# Fitting a minibinder to the mixed surface of YbeY

How can one small protein cover greasy side chains while also satisfying the charges beside them? That is the problem posed by endoribonuclease YbeY from Aster yellows witches'-broom phytoplasma. The site combines phenylalanines and leucines with histidines, amides and charged groups, spread over helices, strands and loops.

The target sequence is: MIIKIHNQTSFCIKPFKSLLIKMFLPIKEKKIMHLIFVTNEKIQELNSFYRQKNYPTDVLSFHNDLTFFAGLEDNSLGDVFISFPKAQEQAKTFKHSLEREIAFLAVHGFLHLKGYQHRTEEEFQIMLALQEKILQKVGLNLDKTK

The starting binder, a helical protein of 93 residues, is: GFDFKKQVRAFEAFLKRQVKIKPQSKKAVEEYIEAVLEAPKLSEEEALKRMKEKQQKIADLFKKSGYSEEDKVIFRLLFKIFYKLYERYLESQ

Co-folded model of the target and the binder:
């Protein structure tokens, strides 16, 4: 899968670009995904408008519906917004590398664009297994010690 | 309460902070936002038809415009969020 990465922050994202491209390359999807790194302030405004939640979230996904986007399409599956500061905070909280947290959020956003949900335990386990499988291919395994 | 007009105006302001609207697109974008603001005065069917017509006008201009891929991402958001705001208006009736 081809992804396009955009940086709307002052943080350097260069260290993560090669990893993200490598992680998505073997995925069989003809449409492209846009991945946008944003600030907490920007993702909070988007979250407020789209979900009526007035706090910064870690990731927001916007699927492209062909009925609304005829003529704006560049063969895009959708757009995934990641708060870089929120990823930094969560990496510290969960005691993971920032690289792993960013990769996890990118895959999570992608699976939402593909229509995966996690409203039930079964749905959550399906998503988690798919995320782990993708992360494993770039050496970012989830350590599931008992 | 949900104030539809206030939310549409707030998102319009957000859009204008994120992307510089080119002179060639300015009227089409204004007409789309006006169609969204007028939607409560119309039946749901007629409102959606008008919003889709004005959306298509913007889409046709973008095929010929020099907008970046990032700018196009922001315009895709424009349509999704205005549609979401209109859904909230309908739910509030």
């Amino acid at each position: 899968m081809i992804i396009k990465i955009h940086n709307q922050t002052s943080f350097c994202i260069k260290p993560f670009k090669s990893l993200l491209i490598k992680m998505f390359l073997p995925i069989k999807e003809k449409k492209i995904m846009h991945l946008i790194f944003v600030t907490n302030e920007k993702i909070q405004e988007l979250n407020s408008f789209y979900r009526q939640k007035n706090y910064p979230t870690d990731v927001l996904s916007f699927h492209n519906d062909l009925t609304f986007f005829a003529g704006l399409e560049d063969n895009s599956l959708g757009d995934v917004f990641i708060s870089f500061p929120k990823a930094q905070e969560q990496a510290k909280t969960f005691k993971h590398s920032l690289e792993r947290e960013i990769a996890f959020l990118a895959v999570h956003g992608f699976l939402h664009l593909k229509g995966y949900q996690h409203r039930t335990e079964e749905e959550f386990q399906i998503m988690l297994a798919l995320q782990e499988k993708i992360l494993q291919k770039v050496g970012l395994n989830l350590d599931k010690t008992k | 309460g949900f104030d539809f007009k206030k939310q549409v105006r707030a998102f319009e302001a957000f859009l204008k902070r994120q992307v510089k609207i080119k002179p060639q697109s300015k009227k089409a974008v204004e007409e789309y936002i006006e169609a969204v603001l007028e939607a409560p005065k119309l039946s749901e069917e007629e409102a959606l038809k008008r919003m889709k017509e004005k959306q298509q006008k913007i889409a046709d201009l973008f095929k010929k415009s020099g907008y970046s891929e990032e700018d196009k991402v922001i315009f895709r958001l424009l349509f999704k969020i205005f549609y979401k705001l209109y859904e909230r208006y309908l739910e509030s009736q």

Every structure and binding effect here is a computational prediction, with no experimental measurement behind it.

The binder meets YbeY through helices 1, 3 and 4. Each variant is built from, and compared with, the best design so far, called the incumbent.

## 1. What does serine do at position 70?

With serine in place of Glu70 on binder helix 4, predicted affinity falls. Glutamate rests against target His6 and Gln8 and hydrogen-bonds to the latter, while serine hardly reaches either. The shorter side chain probably leaves this patch too bare. The starting design remains the incumbent.

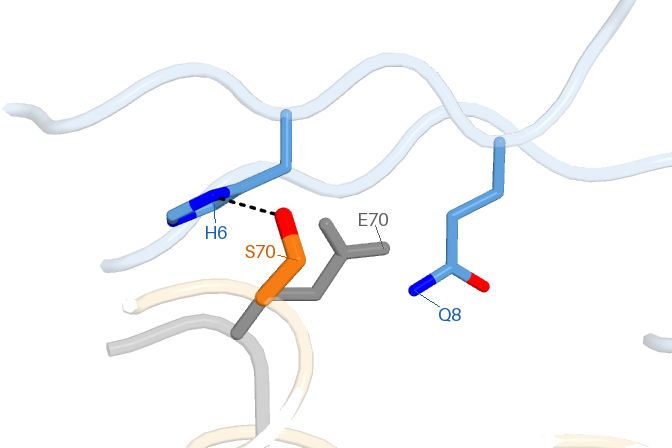
Serine (orange) replaces binder Glu70 (gray), with target His6 and Gln8 in blue. In every panel, a dashed line is a polar contact in that particular model; the text counts only contacts that most of the models share.

## 2. What if positions 69 and 79 turn positive?

Lysine in place of Glu69 and arginine in place of Phe79, both on helix 4, make a far poorer predicted binder. In the incumbent, the glutamate forms a salt bridge with target Lys4, and the phenylalanine lies against target Phe69 and Leu72. The variant cannot be placed reliably on YbeY. Charge repulsion and the cost of putting a charge in a greasy patch are both plausible causes.

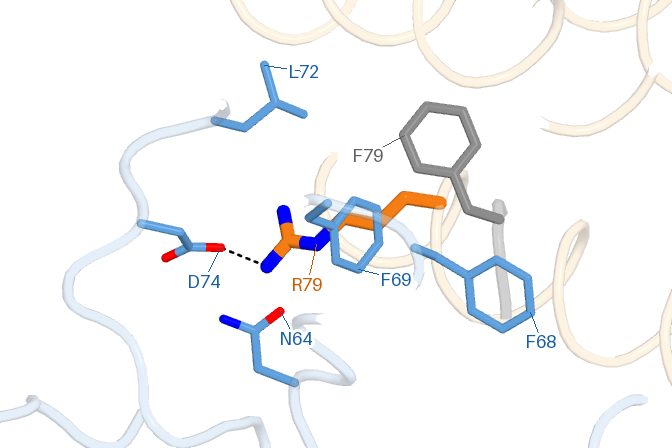
Arginine in place of binder Phe79, with target Asn64, Phe68, Phe69, Leu72 and Asp74.

## 3. How do lysine at 70 and proline at 85 fare?

Lysine in place of Glu70, with proline in place of Leu85, is expected to reduce affinity. The lysine only grazes target Gln8, giving up glutamate's hydrogen bond and its contact with target His6. Further along helix 4, proline loses leucine's faint touch on target Phe49. Proline can also distort a helix, so either swap could be responsible.

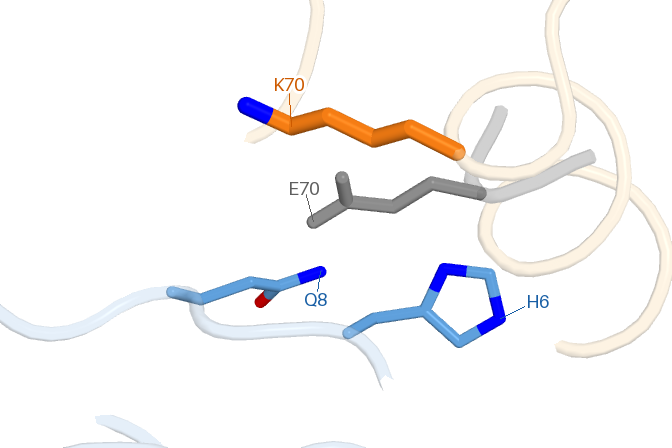
Lysine in place of binder Glu70, beside target His6 and Gln8.

## 4. What happens with serine at position 18?

Serine in place of Gln18 on helix 1 leaves predicted binding essentially unchanged. Glutamine lies along target Lys42 and hydrogen-bonds to it, whereas serine makes only glancing contact. That bond may be worth little, or a new salt bridge from binder Lys63 to target Glu73 may compensate. The swap is not kept.

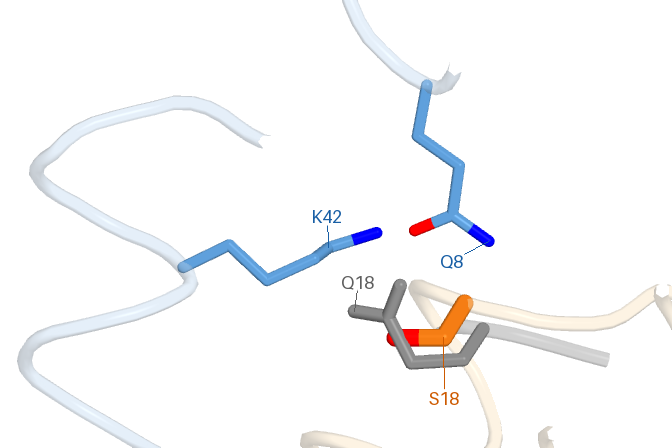
Serine in place of binder Gln18, with target Gln8 and Lys42.

## 5. What about tyrosine at 14 and lysine at 69?

With tyrosine in place of Phe14 and lysine in place of Glu69, predicted affinity falls sharply. On binder helix 1, phenylalanine nestles among target Lys42, Glu45, Leu46 and Phe49. Tyrosine keeps the last three but loses Lys42, as does binder Gln18. On helix 4, the new lysine gives up the salt bridge to target Lys4 and only brushes target His6.

Both variants carrying this charge reversal fare much worse, which casts suspicion on it, although each has a second swap that could contribute. The starting design is still the incumbent.

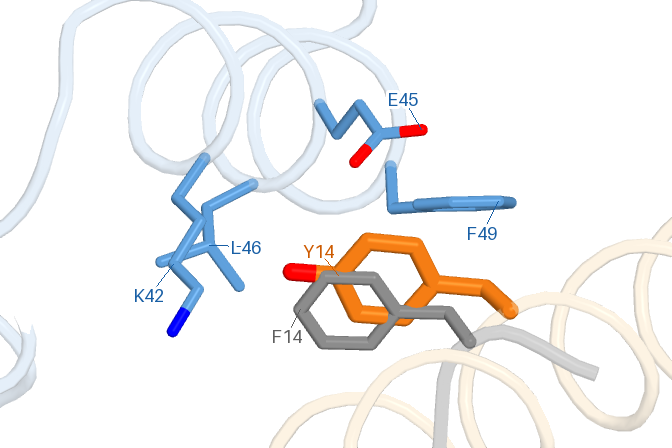
Tyrosine in place of binder Phe14, with target Lys42, Glu45, Leu46 and Phe49.

## 6. What comes of alanine at 11 and tyrosine at 70?

Alanine in place of Phe11, together with tyrosine in place of Glu70, gives a better predicted binder. Despite its small size, the alanine on helix 1 still touches target Phe49. The tyrosine gives up glutamate's hydrogen bond but stays against target His6 and Gln8, and it also reaches Ile36 on a target strand. Elsewhere, binder Lys80 gains hydrogen bonds to target Asn64 and the backbone of target Phe62.

A broad aromatic ring may cover this partly greasy patch better than a carboxylate does, but the two swaps arrive together and neither can claim the gain alone. Both pass into the new incumbent.

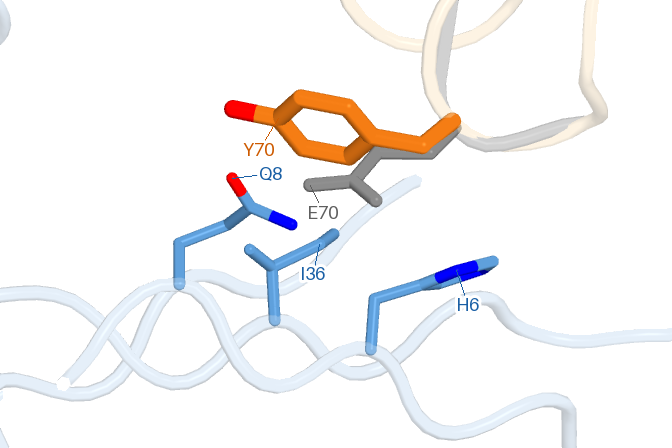
Tyrosine in place of binder Glu70, with target His6, Gln8 and Ile36.

## 7. What does leucine do at position 10?

With leucine in place of Ala10 on helix 1, predicted affinity holds about level. Alanine already sits against target Phe49, and leucine meets the same ring without finding another partner. The extra hydrocarbon seems to have little more to offer here, and the incumbent keeps alanine.

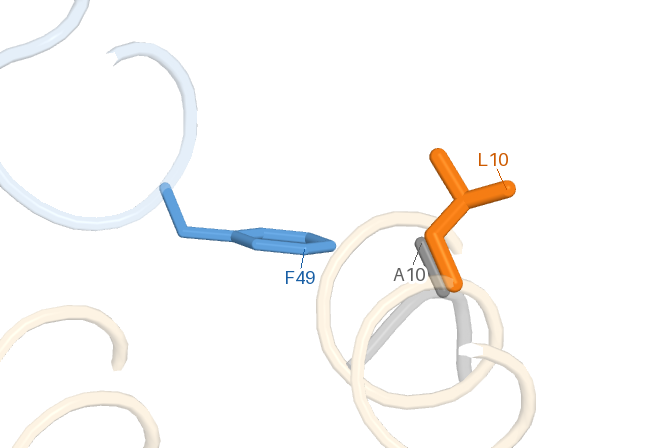
Leucine in place of binder Ala10, beside target Phe49.

## 8. How do arginine at 52 and leucine at 79 compare?

Arginine in place of Lys52 and leucine in place of Phe79 leave predicted binding about unchanged. At position 52 on helix 3, neither side chain has a lasting contact with YbeY. At position 79, leucine stays against target Phe69 but no longer reaches target Leu72. This suggests that a smaller hydrophobic side chain can stand in for the ring. Neither swap is carried forward.

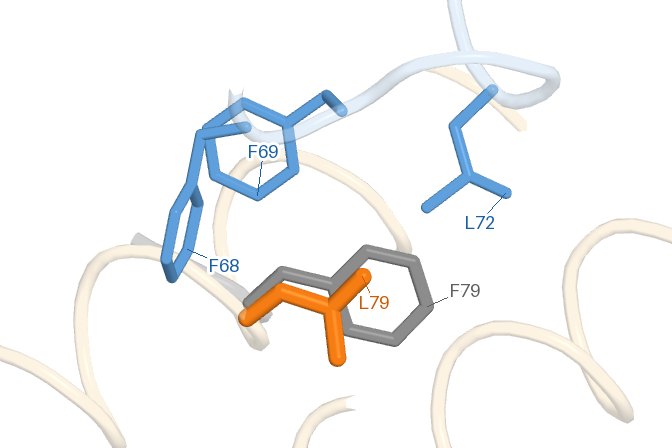
Leucine in place of binder Phe79, with target Phe68, Phe69 and Leu72.

## 9. What if position 83 becomes isoleucine?

Isoleucine in place of Tyr83 on helix 4 makes little difference to predicted affinity. Both side chains lean on target Phe68. A nonpolar surface appears to be enough for this contact, with no evident need for tyrosine's ring or hydroxyl group. The incumbent retains tyrosine.

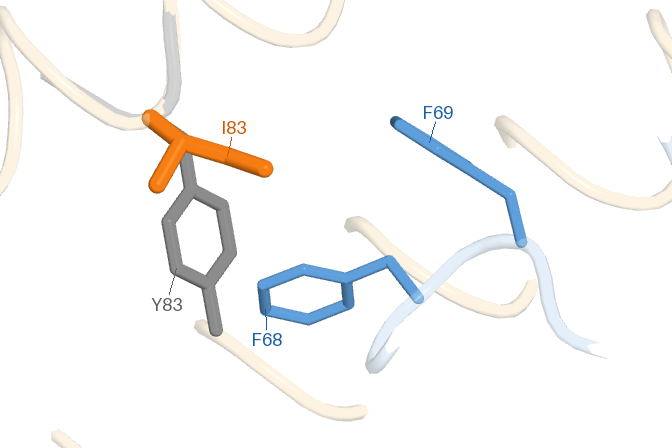
Isoleucine in place of binder Tyr83, with target Phe68 and Phe69.

## 10. How does valine fare at position 88?

With valine in place of Arg88, toward the end of helix 4, predicted affinity rises. Arginine rests against Gln52 in a target loop, and valine does the same, so the contacts do not readily explain the gain. One possibility is that a compact, neutral side chain costs less to hold at the interface than a long, flexible one whose charge has no partner on the target. This variant becomes the incumbent, carrying Ala11, Tyr70 and Val88.

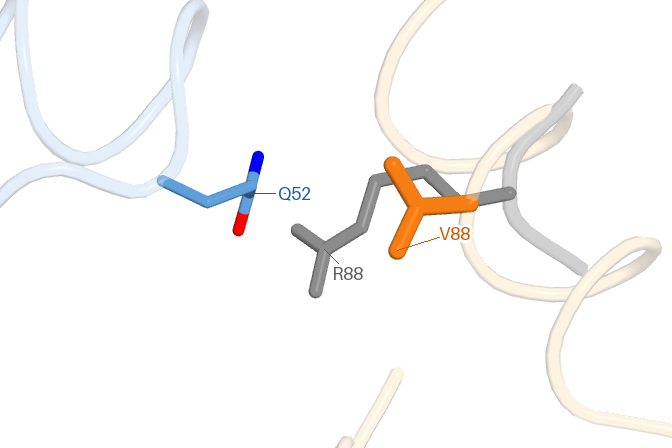
Valine in place of binder Arg88, beside target Gln52.

## 11. What happens with serine at 70 and arginine at 88?

Put serine in place of Tyr70 and arginine in place of Val88, and the modelled interface deteriorates badly. Serine touches target His6 and hydrogen-bonds to target Gln8, but it cannot match tyrosine's reach to target Ile36. Arginine again lies against target Gln52. Meanwhile, binder Arg76 loses its salt bridge with target Asp79.

Both swaps probably contribute, since arginine undoes the previous gain and serine is already a poorer choice than glutamate in the first variant. A hydrogen bond at position 70 is not enough to rescue the pair, and the incumbent stands.

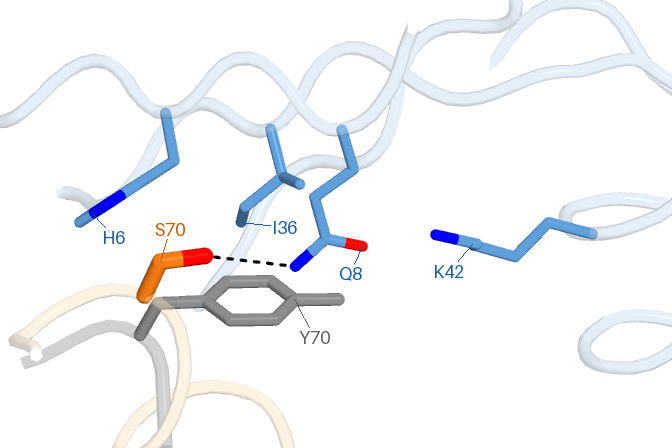
Serine in place of binder Tyr70, with target His6, Gln8, Ile36 and Lys42.

## 12. What does tyrosine do at position 76?

Tyrosine in place of Arg76 on helix 4 leaves predicted binding much as it was. In the incumbent, arginine lies against target Phe69, Leu72 and Asp74 and forms salt bridges with target Asp74 and Asp79. Tyrosine keeps only the Leu72 contact.

The contacts alone would suggest a loss. Salt bridges may bring little net benefit here, because charged groups must shed some of their surrounding water to pair up. Arginine stays in the incumbent.

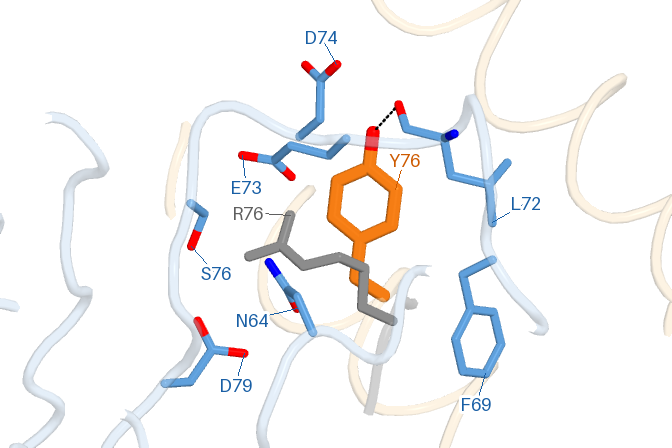
Tyrosine in place of binder Arg76, with target residues including Phe69, Leu72, Asp74 and Asp79.

## 13. What about tryptophan at position 79?

With tryptophan in place of Phe79, the modelled interface is about as good as before. In this incumbent, phenylalanine rests on target Phe69, while the larger tryptophan reaches both that ring and target Leu72. As with leucine, changing the size of this hydrophobic side chain appears to matter little. The swap is not adopted.

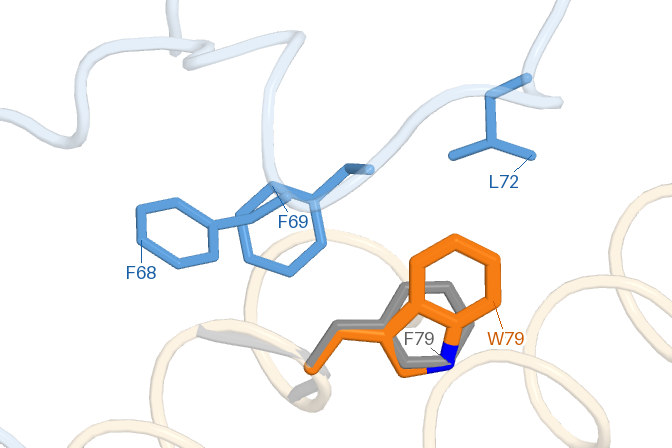
Tryptophan in place of binder Phe79, with target Phe68, Phe69 and Leu72.

## 14. What comes of aspartate at 73 and alanine at 79?

Aspartate in place of Val73 and alanine in place of Phe79 are expected to reduce affinity greatly. In the incumbent, the valine on helix 4 sits against His34 and Asp79 in the target's strands, and the phenylalanine meets target Phe69. No dependable bound arrangement emerges for the variant, so its contacts are unknown.

Judging from the incumbent, aspartate would push a negative charge toward target Asp79, while alanine would strip away hydrophobic cover. Either or both could account for the result, and neither is kept.

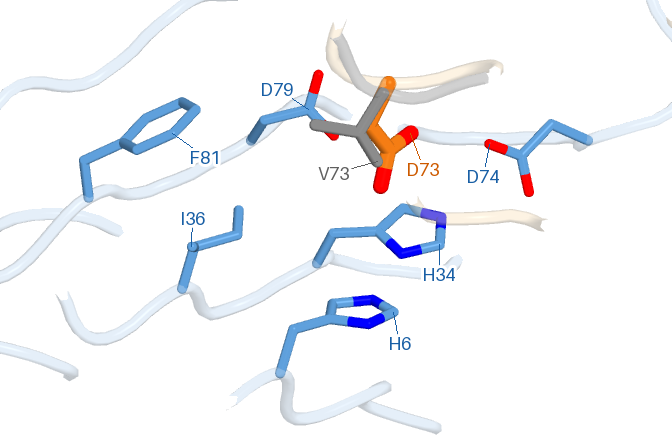
Aspartate in place of binder Val73, laid onto the incumbent's pose, with target His6, His34, Ile36, Asp74, Asp79 and Phe81.

## 15. What if position 77 becomes threonine?

With threonine in place of Leu77 on helix 4, predicted binding is improved. Leucine touches target Leu46, Phe62 and Phe81, and threonine keeps just the two phenylalanines. Its neighbours, however, gain contacts: binder Ile74 meets target Phe81, binder Ile81 meets target Tyr50, and binder Arg76 hydrogen-bonds to target His34. Binder Lys80 loses its bond to the backbone of target Phe62.

The smaller side chain may let the surrounding helix settle more snugly against YbeY. Thr77 joins Ala11, Tyr70 and Val88 in the incumbent.

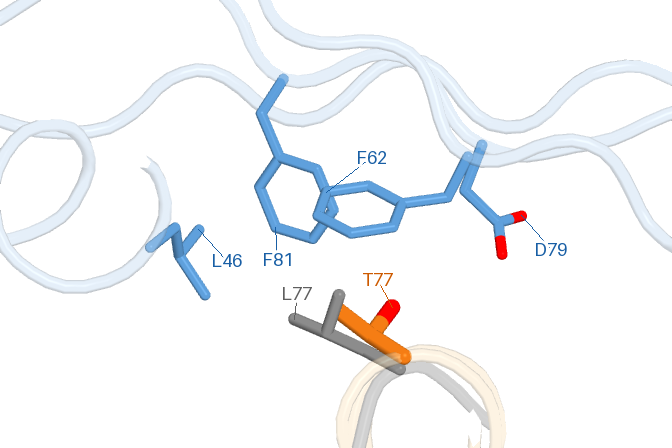
Threonine in place of binder Leu77, with target Leu46, Phe62, Asp79 and Phe81.

## 16. How do valine at 11 and methionine at 79 fare?

Valine in place of Ala11 and methionine in place of Phe79 leave predicted affinity roughly steady. Valine touches target Phe49 just as alanine does, and methionine takes over phenylalanine's contacts with target Phe69 and Leu72. Each swap offers the same partners another nonpolar side chain, which may be why so little changes. The incumbent stays.

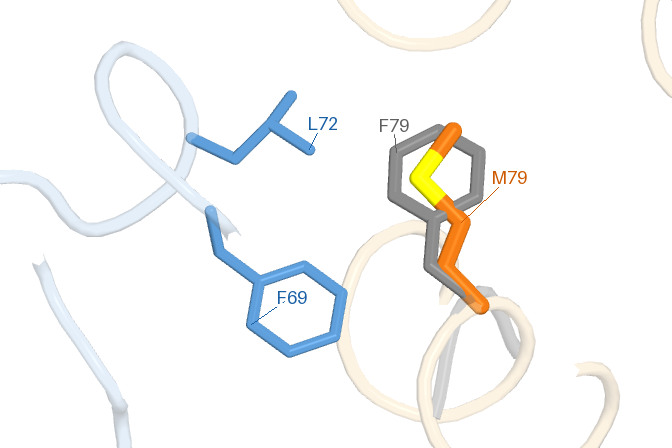
Methionine in place of binder Phe79, with target Phe69 and Leu72.

## What does YbeY want from a binder?

The best design is variant 15, a far better predicted binder than the start, with a confidently modelled interface. It has alanine in place of Phe11, tyrosine in place of Glu70, threonine in place of Leu77 and valine in place of Arg88.

Its sequence is: GFDFKKQVRAAEAFLKRQVKIKPQSKKAVEEYIEAVLEAPKLSEEEALKRMKEKQQKIADLFKKSGYSEYDKVIFRTLFKIFYKLYEVYLESQ

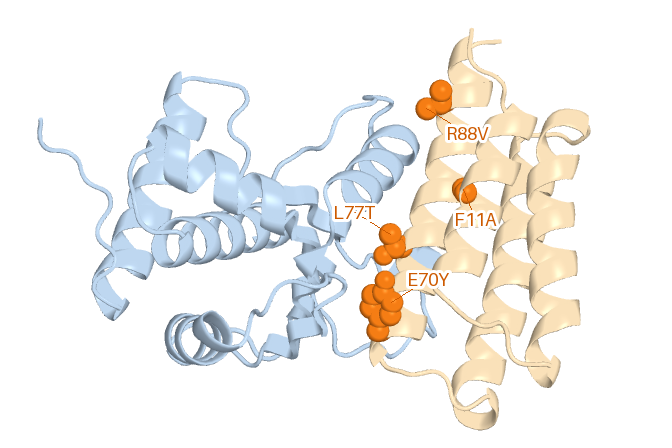
The whole complex, with YbeY in pale blue, the binder in pale orange and the side chains that differ from the start as orange spheres.

Binder helix 4 carries most of the interface. Along it, the predictions favor tyrosine at 70 to span target His6, Gln8 and Ile36, threonine over leucine at 77 against target Phe62 and Phe81, and valine over arginine at 88. The best design also keeps Glu69 paired with target Lys4, a small nonpolar Val73 against the target's strands, and Lys80 hydrogen-bonded to target Asn64 and the backbone of target His63. On binder helix 1, Phe14 rests on the target helix bearing Leu46 and Phe49, while binder Arg17 pairs with target Glu45. Binder helix 3 adds nonpolar cover for target Leu72.

Other binder positions allow more freedom. Position 79 accepts phenylalanine, leucine, tryptophan or methionine, and position 83 takes tyrosine or isoleucine. Alanine suffices at 10 and 11, and the polar contacts of Gln18 or Arg76 can be given up with little predicted cost.

The predictions argue against serine at 70 and, less directly, against lysine at 69 or 70, tyrosine at 14, aspartate at 73, arginine or alanine at 79, and proline at 85, all of which appear only in paired swaps. Overall, they favor an intact helix that covers YbeY's greasy patches with uncharged side chains of fitting size and avoids setting like charges against target Lys4 and Asp79.